Designing a nanobody against an Ancylostoma SCP domain-containing protein

The surface this nanobody covers on the SCP domain-containing protein from Ancylostoma is mostly helical and rich in acidic side chains, with loop residues at its edges. All structures and binding effects described here are computed estimates, and it would take experiments to confirm them.

The target sequence: MQALLLTVFSIAFVAVNGGKLPCRLPVDYIATIDEFVNGLRAEHQLVELTYDREMQGEAMREKEKPGYAAGKGYGVIRFAGAFQDNLDEILKSSLEGESEMLHPGAKRYGCWLSLRQEDCNLAVTCVIDRK

The starting nanobody: EVQLVESGGGQVETGGSLRLSCQASGSIARLGFMAWFRQRPGKEREFVATIYMKRDLTTYGSSVKGRFTISRDNAKSTVYLQMNSLKPEDTAVYYCYAYRDGRSSWGQGTQVTVSS

Computed backbone of the complex, before any changes:
């Protein structure tokens, strides 16, 4: 009974949302960010940045309260884009030439990503420790 | 930790071509990206080309774009640098580089000499 009902709901959910599943970041989205960040830094002969969970938390707080991270002396990057399984394209276009990401004194960073399900708008906030 | 070994360096005349190879000790398909750098005499190491493994994207330094092509063969765990229309200013030690999950590796380098 319960297993059948759950199966029916699952099938109905997929069928109703056939060509429009809820937006989801790929499971390895942090690795994707890190590859692009450190690929860009390598292009500019800069030392690698360390992706850092503490900085990810700072990025979340910055998203919620603009100015928070800058007030602590961190670098801040913000960007957004329509998401259709195109994280690579959004990262490439948004991070190329970004001075905070390419700062020579940068050591570690983290990012907070949020997807708005209504229109699949991806908002990204990154915080860079370059103190 | 991946180990990298370059080969294919040598001497060639201006306008000639060479193909460098970089063989990795493990699967390159699982790396984040691989790149070529070079160090010209008396200069700092500089970027030449990058290939991102999971998205088949390539980028090039402005001085080599249109003349050099980075490519790979996953089955041979090898990345290549095809160098065409070589100039004397391309004379350098060429280094292979790999990055994955906060770890990087460099090859030992291979000498390319372009004579007039």
């Amino acid at each position: 009974m319960q297993a059948l009902l759950l199966t029916v709901f699952s099938i109905a959910f997929v069928a109703v949302n056939g060509g429009k599943l809820p937006c989801r970041l790929p499971v390895d989205y942090i690795a994707t960010i890190d590859e692009f960040v450190n690929g860009l830094r390598a292009e500019h002969q800069l030392v690698e940045l360390t992706y850092d969970r503490e900085m990810q938390g700072e990025a979340m707080r910055e998203k919620e309260k603009p100015g928070y991270a800058a007030g602590k002396g961190y670098g801040v990057i913000r960007f957004a884009g329509a998401f259709q399984d195109n994280l690579d394209e959004i990262l490439k276009s948004s991070l190329e030439g970004e001075s905070e990401m390419l700062h020579p004194g940068a050591k570690r960073y983290g990012c907070w990503l949020s997807l708005r399900q209504e229109d699949c708008n991806l908002a990204v906030t990154c915080v860079i420790d370059r103190k | 930790e991946v180990q990298l070994v370059e080969s294919g360096g040598g001497q060639v005349e201006t306008g000639g071509s060479l193909r460098l190879s970089c063989q990795a000790s493990g699967s390159i398909a699982r790396l984040g990206f691989m790149a070529w750098f070079r160090q010209r005499p008396g200069k700092e190491r500089e970027f030449v080309a990058t290939i991102y493994m999971k998205r088949d994207l390539t980028t090039y330094g402005s001085s080599v774009k249109g003349r050099f092509t980075i490519s790979r063969d996953n089955a041979k765990s090898t990345v290549y640098l095809q160098m065409n229309s070589l100039k004397p200013e391309d004379t350098a030690v060429y280094y292979c580089y790999a990055y994955r999950d906060g770890r990087s590796s460099w090859g030992q380098g291979t000498q390319v000499t372009v004579s007039s």

Numbering is sequential along each chain, with no antibody scheme. At the start, binder F33 in CDR1 lies against target N38, G39 and A42, while framework F37 and F47 rest on target A42 and E43. CDR2 forms salt bridges to target E35 and D88, and CDR3 hydrogen bonds to target D34, N38 and E48. Each mutant is made from the best design so far, the incumbent, and compared with it.

The first mutant carries F33Y and G102S. Predicted outcome: a large loss of affinity. Binder F33 covers the small target residues G39 and A42, where an added hydroxyl might not fit, and G102 in CDR3 only grazes target D34. The mutant has no reliable modelled position, so its new contacts are unknown, and the starting design stays.

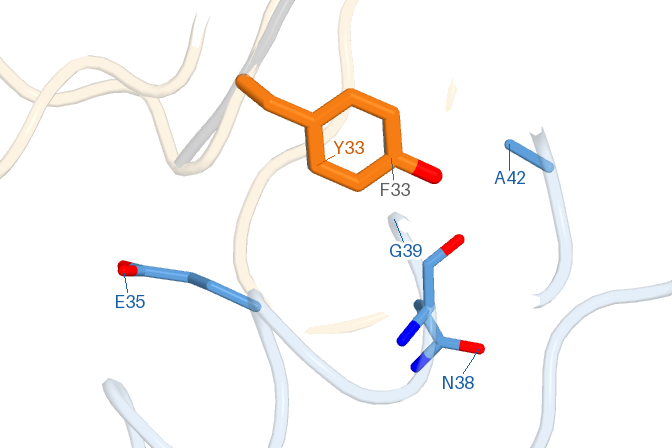
F33Y overlaid on the earlier pose near target N38, G39 and A42, with the old side chain gray, the new one orange and target residues blue. The close-ups each come from a single predicted structure, whose polar contacts are dashed; some don't hold up in repeat predictions, and the text doesn't count them.

So, F33E with Y99F versus the incumbent: the mutant is predicted to bind far more weakly. Glutamate brings negative charge toward an acidic surface, and phenylalanine lacks the hydroxyl of binder Y99, which hydrogen bonds to target D34 and N38. Either could hurt, but no dependable complex emerges to inspect.

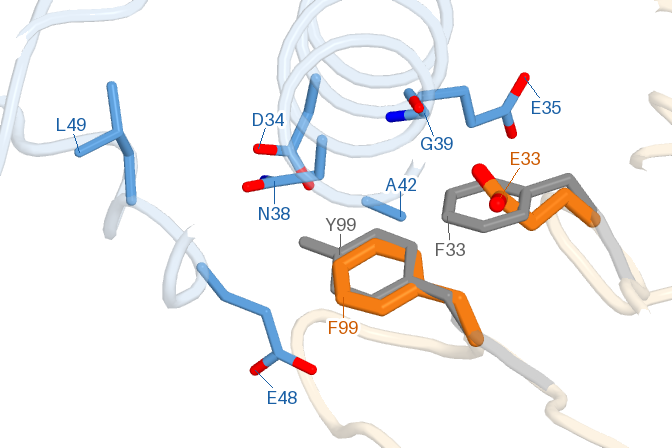
Y99F and F33E on the earlier pose, near target D34, N38, G39 and A42.

G32A, T59N and G102Y, placed in the incumbent, shift predicted binding sharply for the worse. Binder T59 in CDR2 touches and hydrogen bonds to target E43, while the two glycines only brush target E35 and D34. Asparagine may not reproduce that bond, or the loops may need glycine's flexibility, though the mutant's placement is too uncertain to tell.

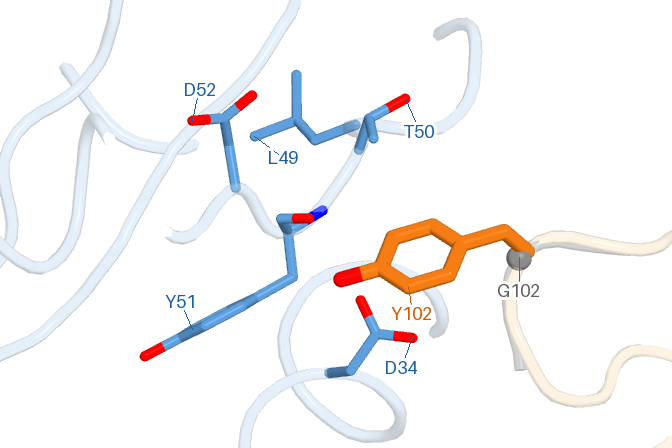
G102Y on the earlier pose, near target D34, L49 and Y51.

Next come R55T, T59V and Y97F. Predicted outcome: a steep drop in affinity, with no settled binding position. Each mutation removes a polar group facing a target acid: binder R55 forms a salt bridge with D88, T59 bonds to E43, and Y97 in CDR3 bonds to E48. Leaving those acids without partners is a plausible cause.

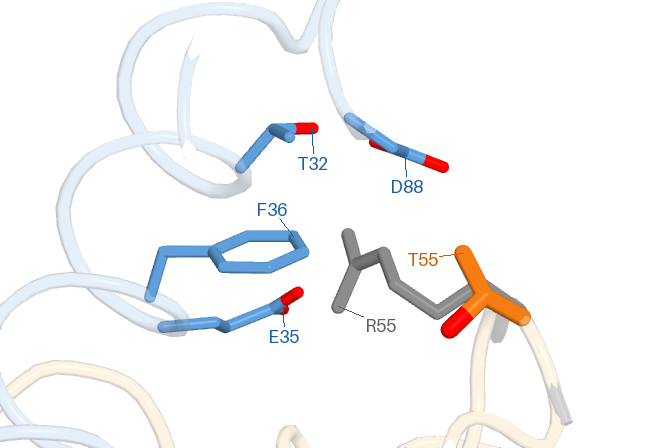
R55T on the earlier pose, near target T32, E35, F36 and D88.

F33L with G102N, set against the incumbent, is expected to bind much more weakly. Leucine keeps binder position 33 hydrophobic but gives up the flat ring over target G39, and asparagine adds bulk to CDR3 near target D34. The mutant cannot be placed reliably, and the two effects cannot be separated.

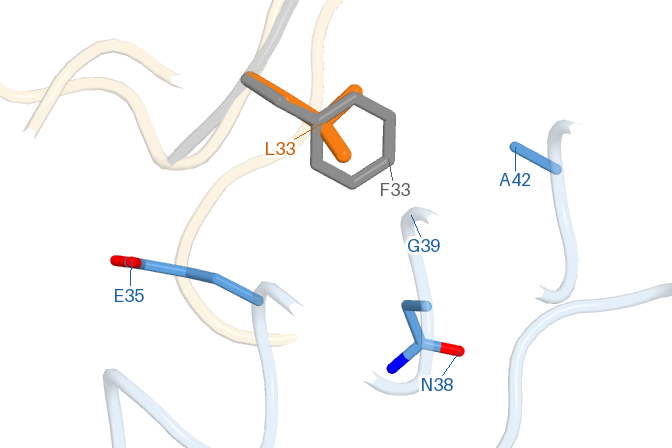
F33L on the earlier pose, near target N38, G39 and A42.

Putting R55L, Y99F and G102Q into the incumbent moves computed binding far in the unfavorable direction. Leucine cannot keep the salt bridge to target D88, and phenylalanine cannot keep the hydroxyl's bonds near target D34 and N38. The lost glycine may also matter, and there is no trustworthy view of the new contacts.

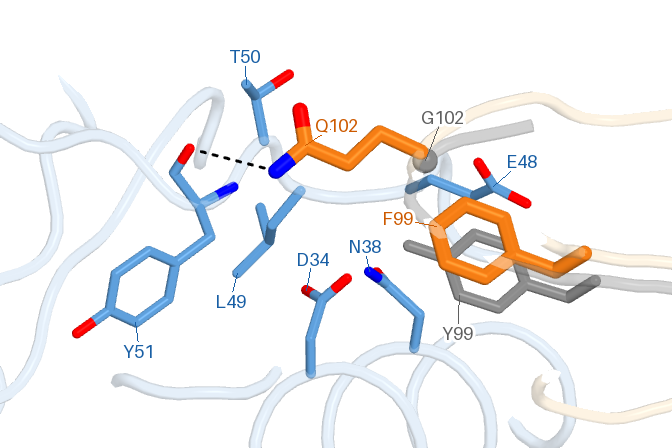
Y99F and G102Q near target D34, N38 and E48.

Now take Y52F, K54R and L57Y, all in CDR2. Predicted outcome: a gain of affinity. Binder K54 has a salt bridge to target E35, whereas R54 bridges both E35 and D28 and hydrogen bonds to target T32. Arginine's broad guanidinium group suits such a cluster of acceptors. Binder L57 scarcely reaches target K92, but Y57 lies against both K92 and target F36.

Binder position 52 loosens, going from firm contact with target G39 to light contact with E35, F36 and G39. The contacts thus suggest that positions 54 and 57 drive the gain, although neither is tested alone. All three mutations carry forward in the new incumbent.

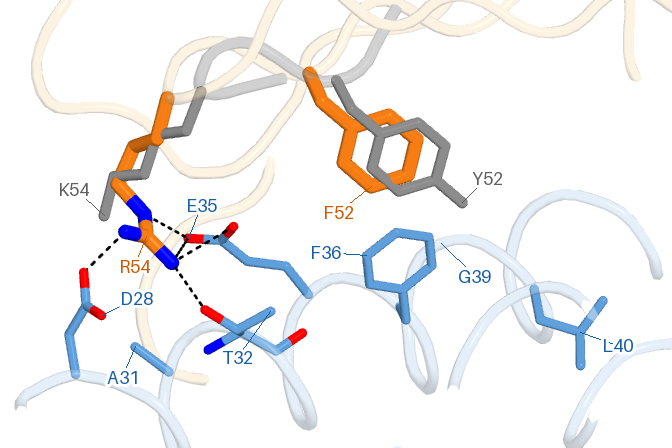
K54R and Y52F near target D28, T32, E35, F36 and G39.

So, F33L with Y97H versus this incumbent: the mutant is predicted to bind more weakly. Where binder F33 covers target N38, G39 and A42, leucine only skims E35 and G39. Binder Y97 rests on target A42 and bonds to E48, but the shorter histidine loses the bond and hardly reaches A42. Binder R55 also loses contacts with target E35 and F36. A generally looser fit is the likely explanation, and neither mutation is kept.

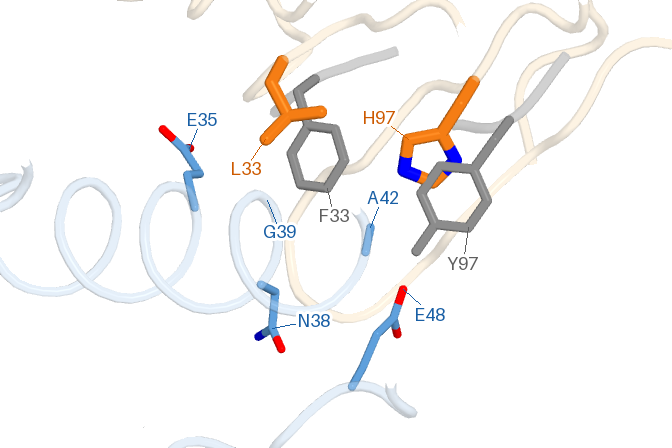
F33L and Y97H near target N38, G39, A42 and E48.

G32N, G102T and S104A, added to the incumbent, shift modelled binding strongly for the worse, leaving no credible docked arrangement. Alanine removes the hydroxyl of binder S104, a hydrogen bond partner of target E48. The glycines have little contact to lose, so any cost there may come from crowding or loop shape.

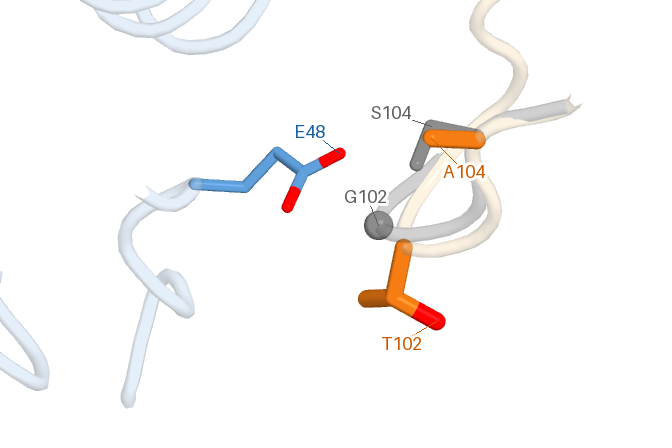
G102T and S104A on the earlier pose, with target E48.

The next mutant pairs M53L with R55Y. Predicted outcome: higher affinity. Binder position 53 makes no steady target contact before or after. At binder position 55, tyrosine gives up arginine's salt bridges to target E35 and D88, keeps the hydrogen bond to T32 and the contacts with F36 and D88, and adds packing against T32.

Its neighbors settle in too: binder F52 now lies against target F36, and Y57 both touches and hydrogen bonds to target D88. An aromatic cluster around F36 may be worth more than the lost charge pairs, though an indirect effect of L53 is possible. Both mutations join the incumbent.

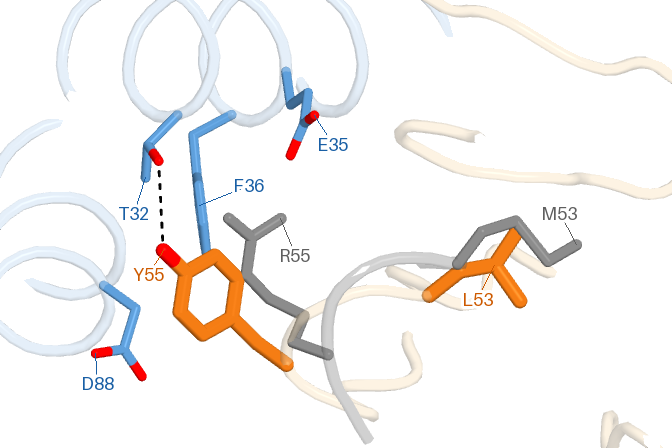
R55Y and M53L near target T32, E35, F36 and D88.

Compared with that incumbent, Y57F with Y99R is expected to bind far more weakly. Binder F57 has no hydroxyl to offer target D88. Arginine at binder position 99 looks attractive beside target D34 and E48, but charge may be a poor substitute for a ring that both packs and hydrogen bonds. With no reliable complex, this remains an inference.

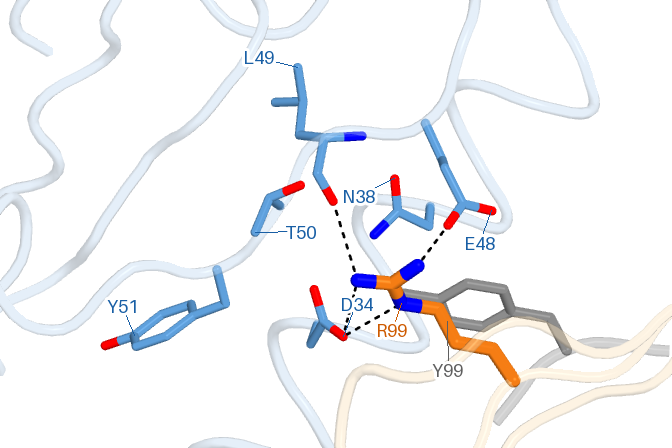
Y99R near target D34, N38 and E48.

Introducing Y57W, T59V and Y99L pushes predicted binding a long way down, and the binding position becomes uncertain. Binder T59 by now only grazes target E43, so suspicion falls more on the two tyrosines. Tryptophan changes the shape and donor position facing target D88, and leucine offers no polar group to target D34 or N38.

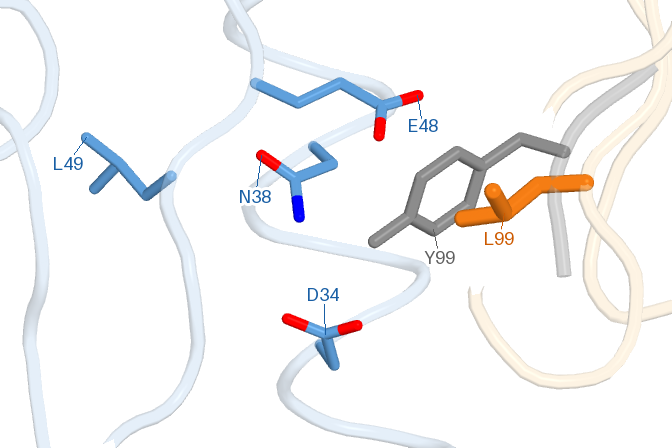
Y99L near target D34, N38, E48 and L49.

Consider G32L, Y57D and Y99K. Predicted outcome: a large loss of affinity, without a convincing complex. Aspartate at binder position 57 removes the ring from target F36 and could repel target D88. Lysine replaces another well-seated ring at binder position 99, and leucine may crowd CDR1 near target E35.

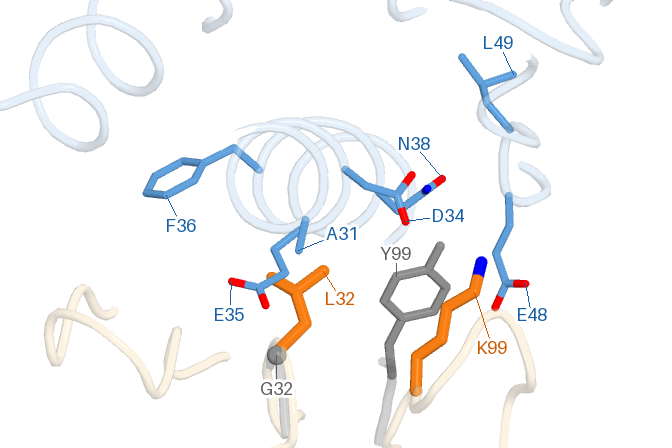
Y99K and G32L on the earlier pose, near target D34, E35, N38 and E48.

So, F52Y, Y55R and R103D versus the incumbent: the mutant is predicted to bind more weakly. Binder R55 regains its salt bridges to target E35 and D88, binder Y52 and R54 pack against E35, and binder T59 bonds to target E43 again. Binder position 103 has no steady contact either way.

Against those gains, binder position 55 stops packing against target T32 and F36, and Y57 loses its hold on target D88. That fits the idea that the aromatic cluster matters more, but the mixed contacts do not settle it, and the added negative charge of R103D could also contribute. The incumbent stays.

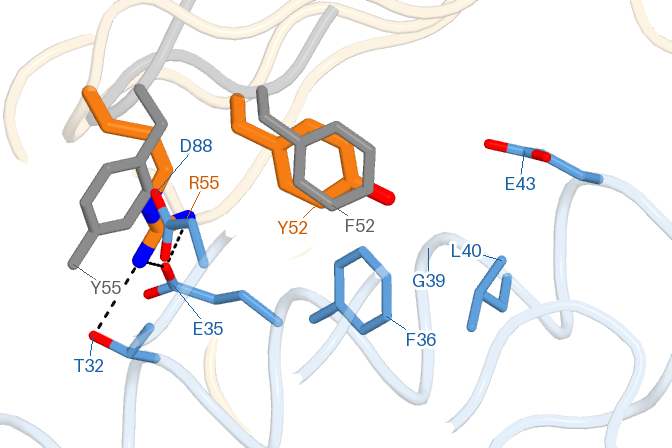
Y55R and F52Y near target T32, E35, F36, G39 and D88.

R54H, D101K and G102K, placed in the incumbent, shift computed binding very unfavorably. Histidine is shorter than arginine and mostly neutral, so it is unlikely to bridge target D28 and E35. Binder D101 and G102 only brush target A31 and D34, and the mutant's position is too doubtful to show what the lysines do.

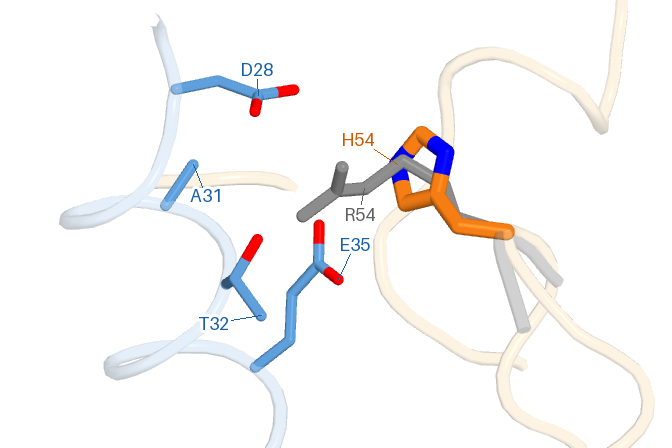
R54H on the earlier pose, near target D28, T32 and E35.

Then there is Y99K with D101H. Predicted outcome: much lower affinity, again with no dependable placement. Since binder D101 hardly touches target A31, the likelier cause is losing Y99's contacts with target D34, N38 and E48, though D101H could alter the loop.

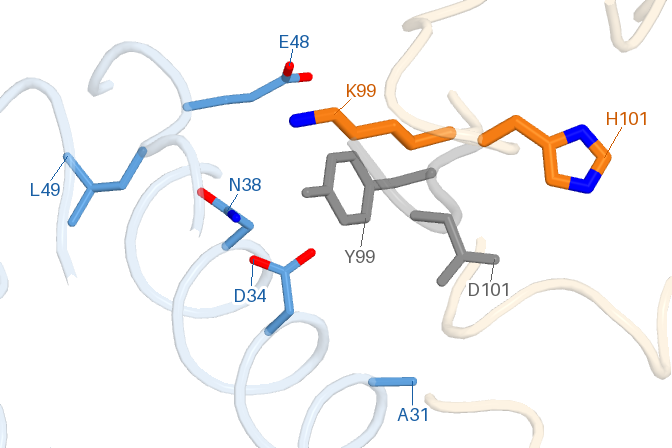
Y99K and D101H on the earlier pose, near target A31, D34, N38 and E48.

The best design overall carries Y52F, M53L, K54R, R55Y and L57Y, all in CDR2. It is predicted to bind far better than the start, and its interface is modelled with confidence.

Its sequence: EVQLVESGGGQVETGGSLRLSCQASGSIARLGFMAWFRQRPGKEREFVATIFLRYDYTTYGSSVKGRFTISRDNAKSTVYLQMNSLKPEDTAVYYCYAYRDGRSSWGQGTQVTVSS

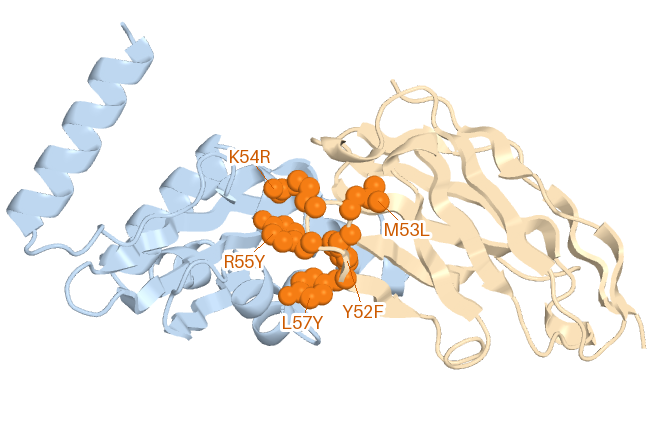
The whole final complex, with the target pale blue, the binder pale orange and the side chains that differ from the start as orange spheres.

For this target, the predictions favor aromatic side chains at binder positions 52, 55 and 57 around target F36, with the tyrosines at 55 and 57 hydrogen bonding to target T32 and D88. They also favor arginine at 54, spanning target D28 and E35. The rest of the interface keeps its starting residues: binder F33, F37 and F47 along the target helix from N38 to E43, Y99 at target D34 and N38, and the hydroxyls of Y97 and S104 at target E48.

The predictions disfavor every mutant that replaces binder F33, Y99, G32 or G102, although each such change comes with others. They also argue against stripping hydroxyls that face target acids, placing carboxylates near those acids, or trading a well-seated ring for a positive charge simply because the surface is acidic.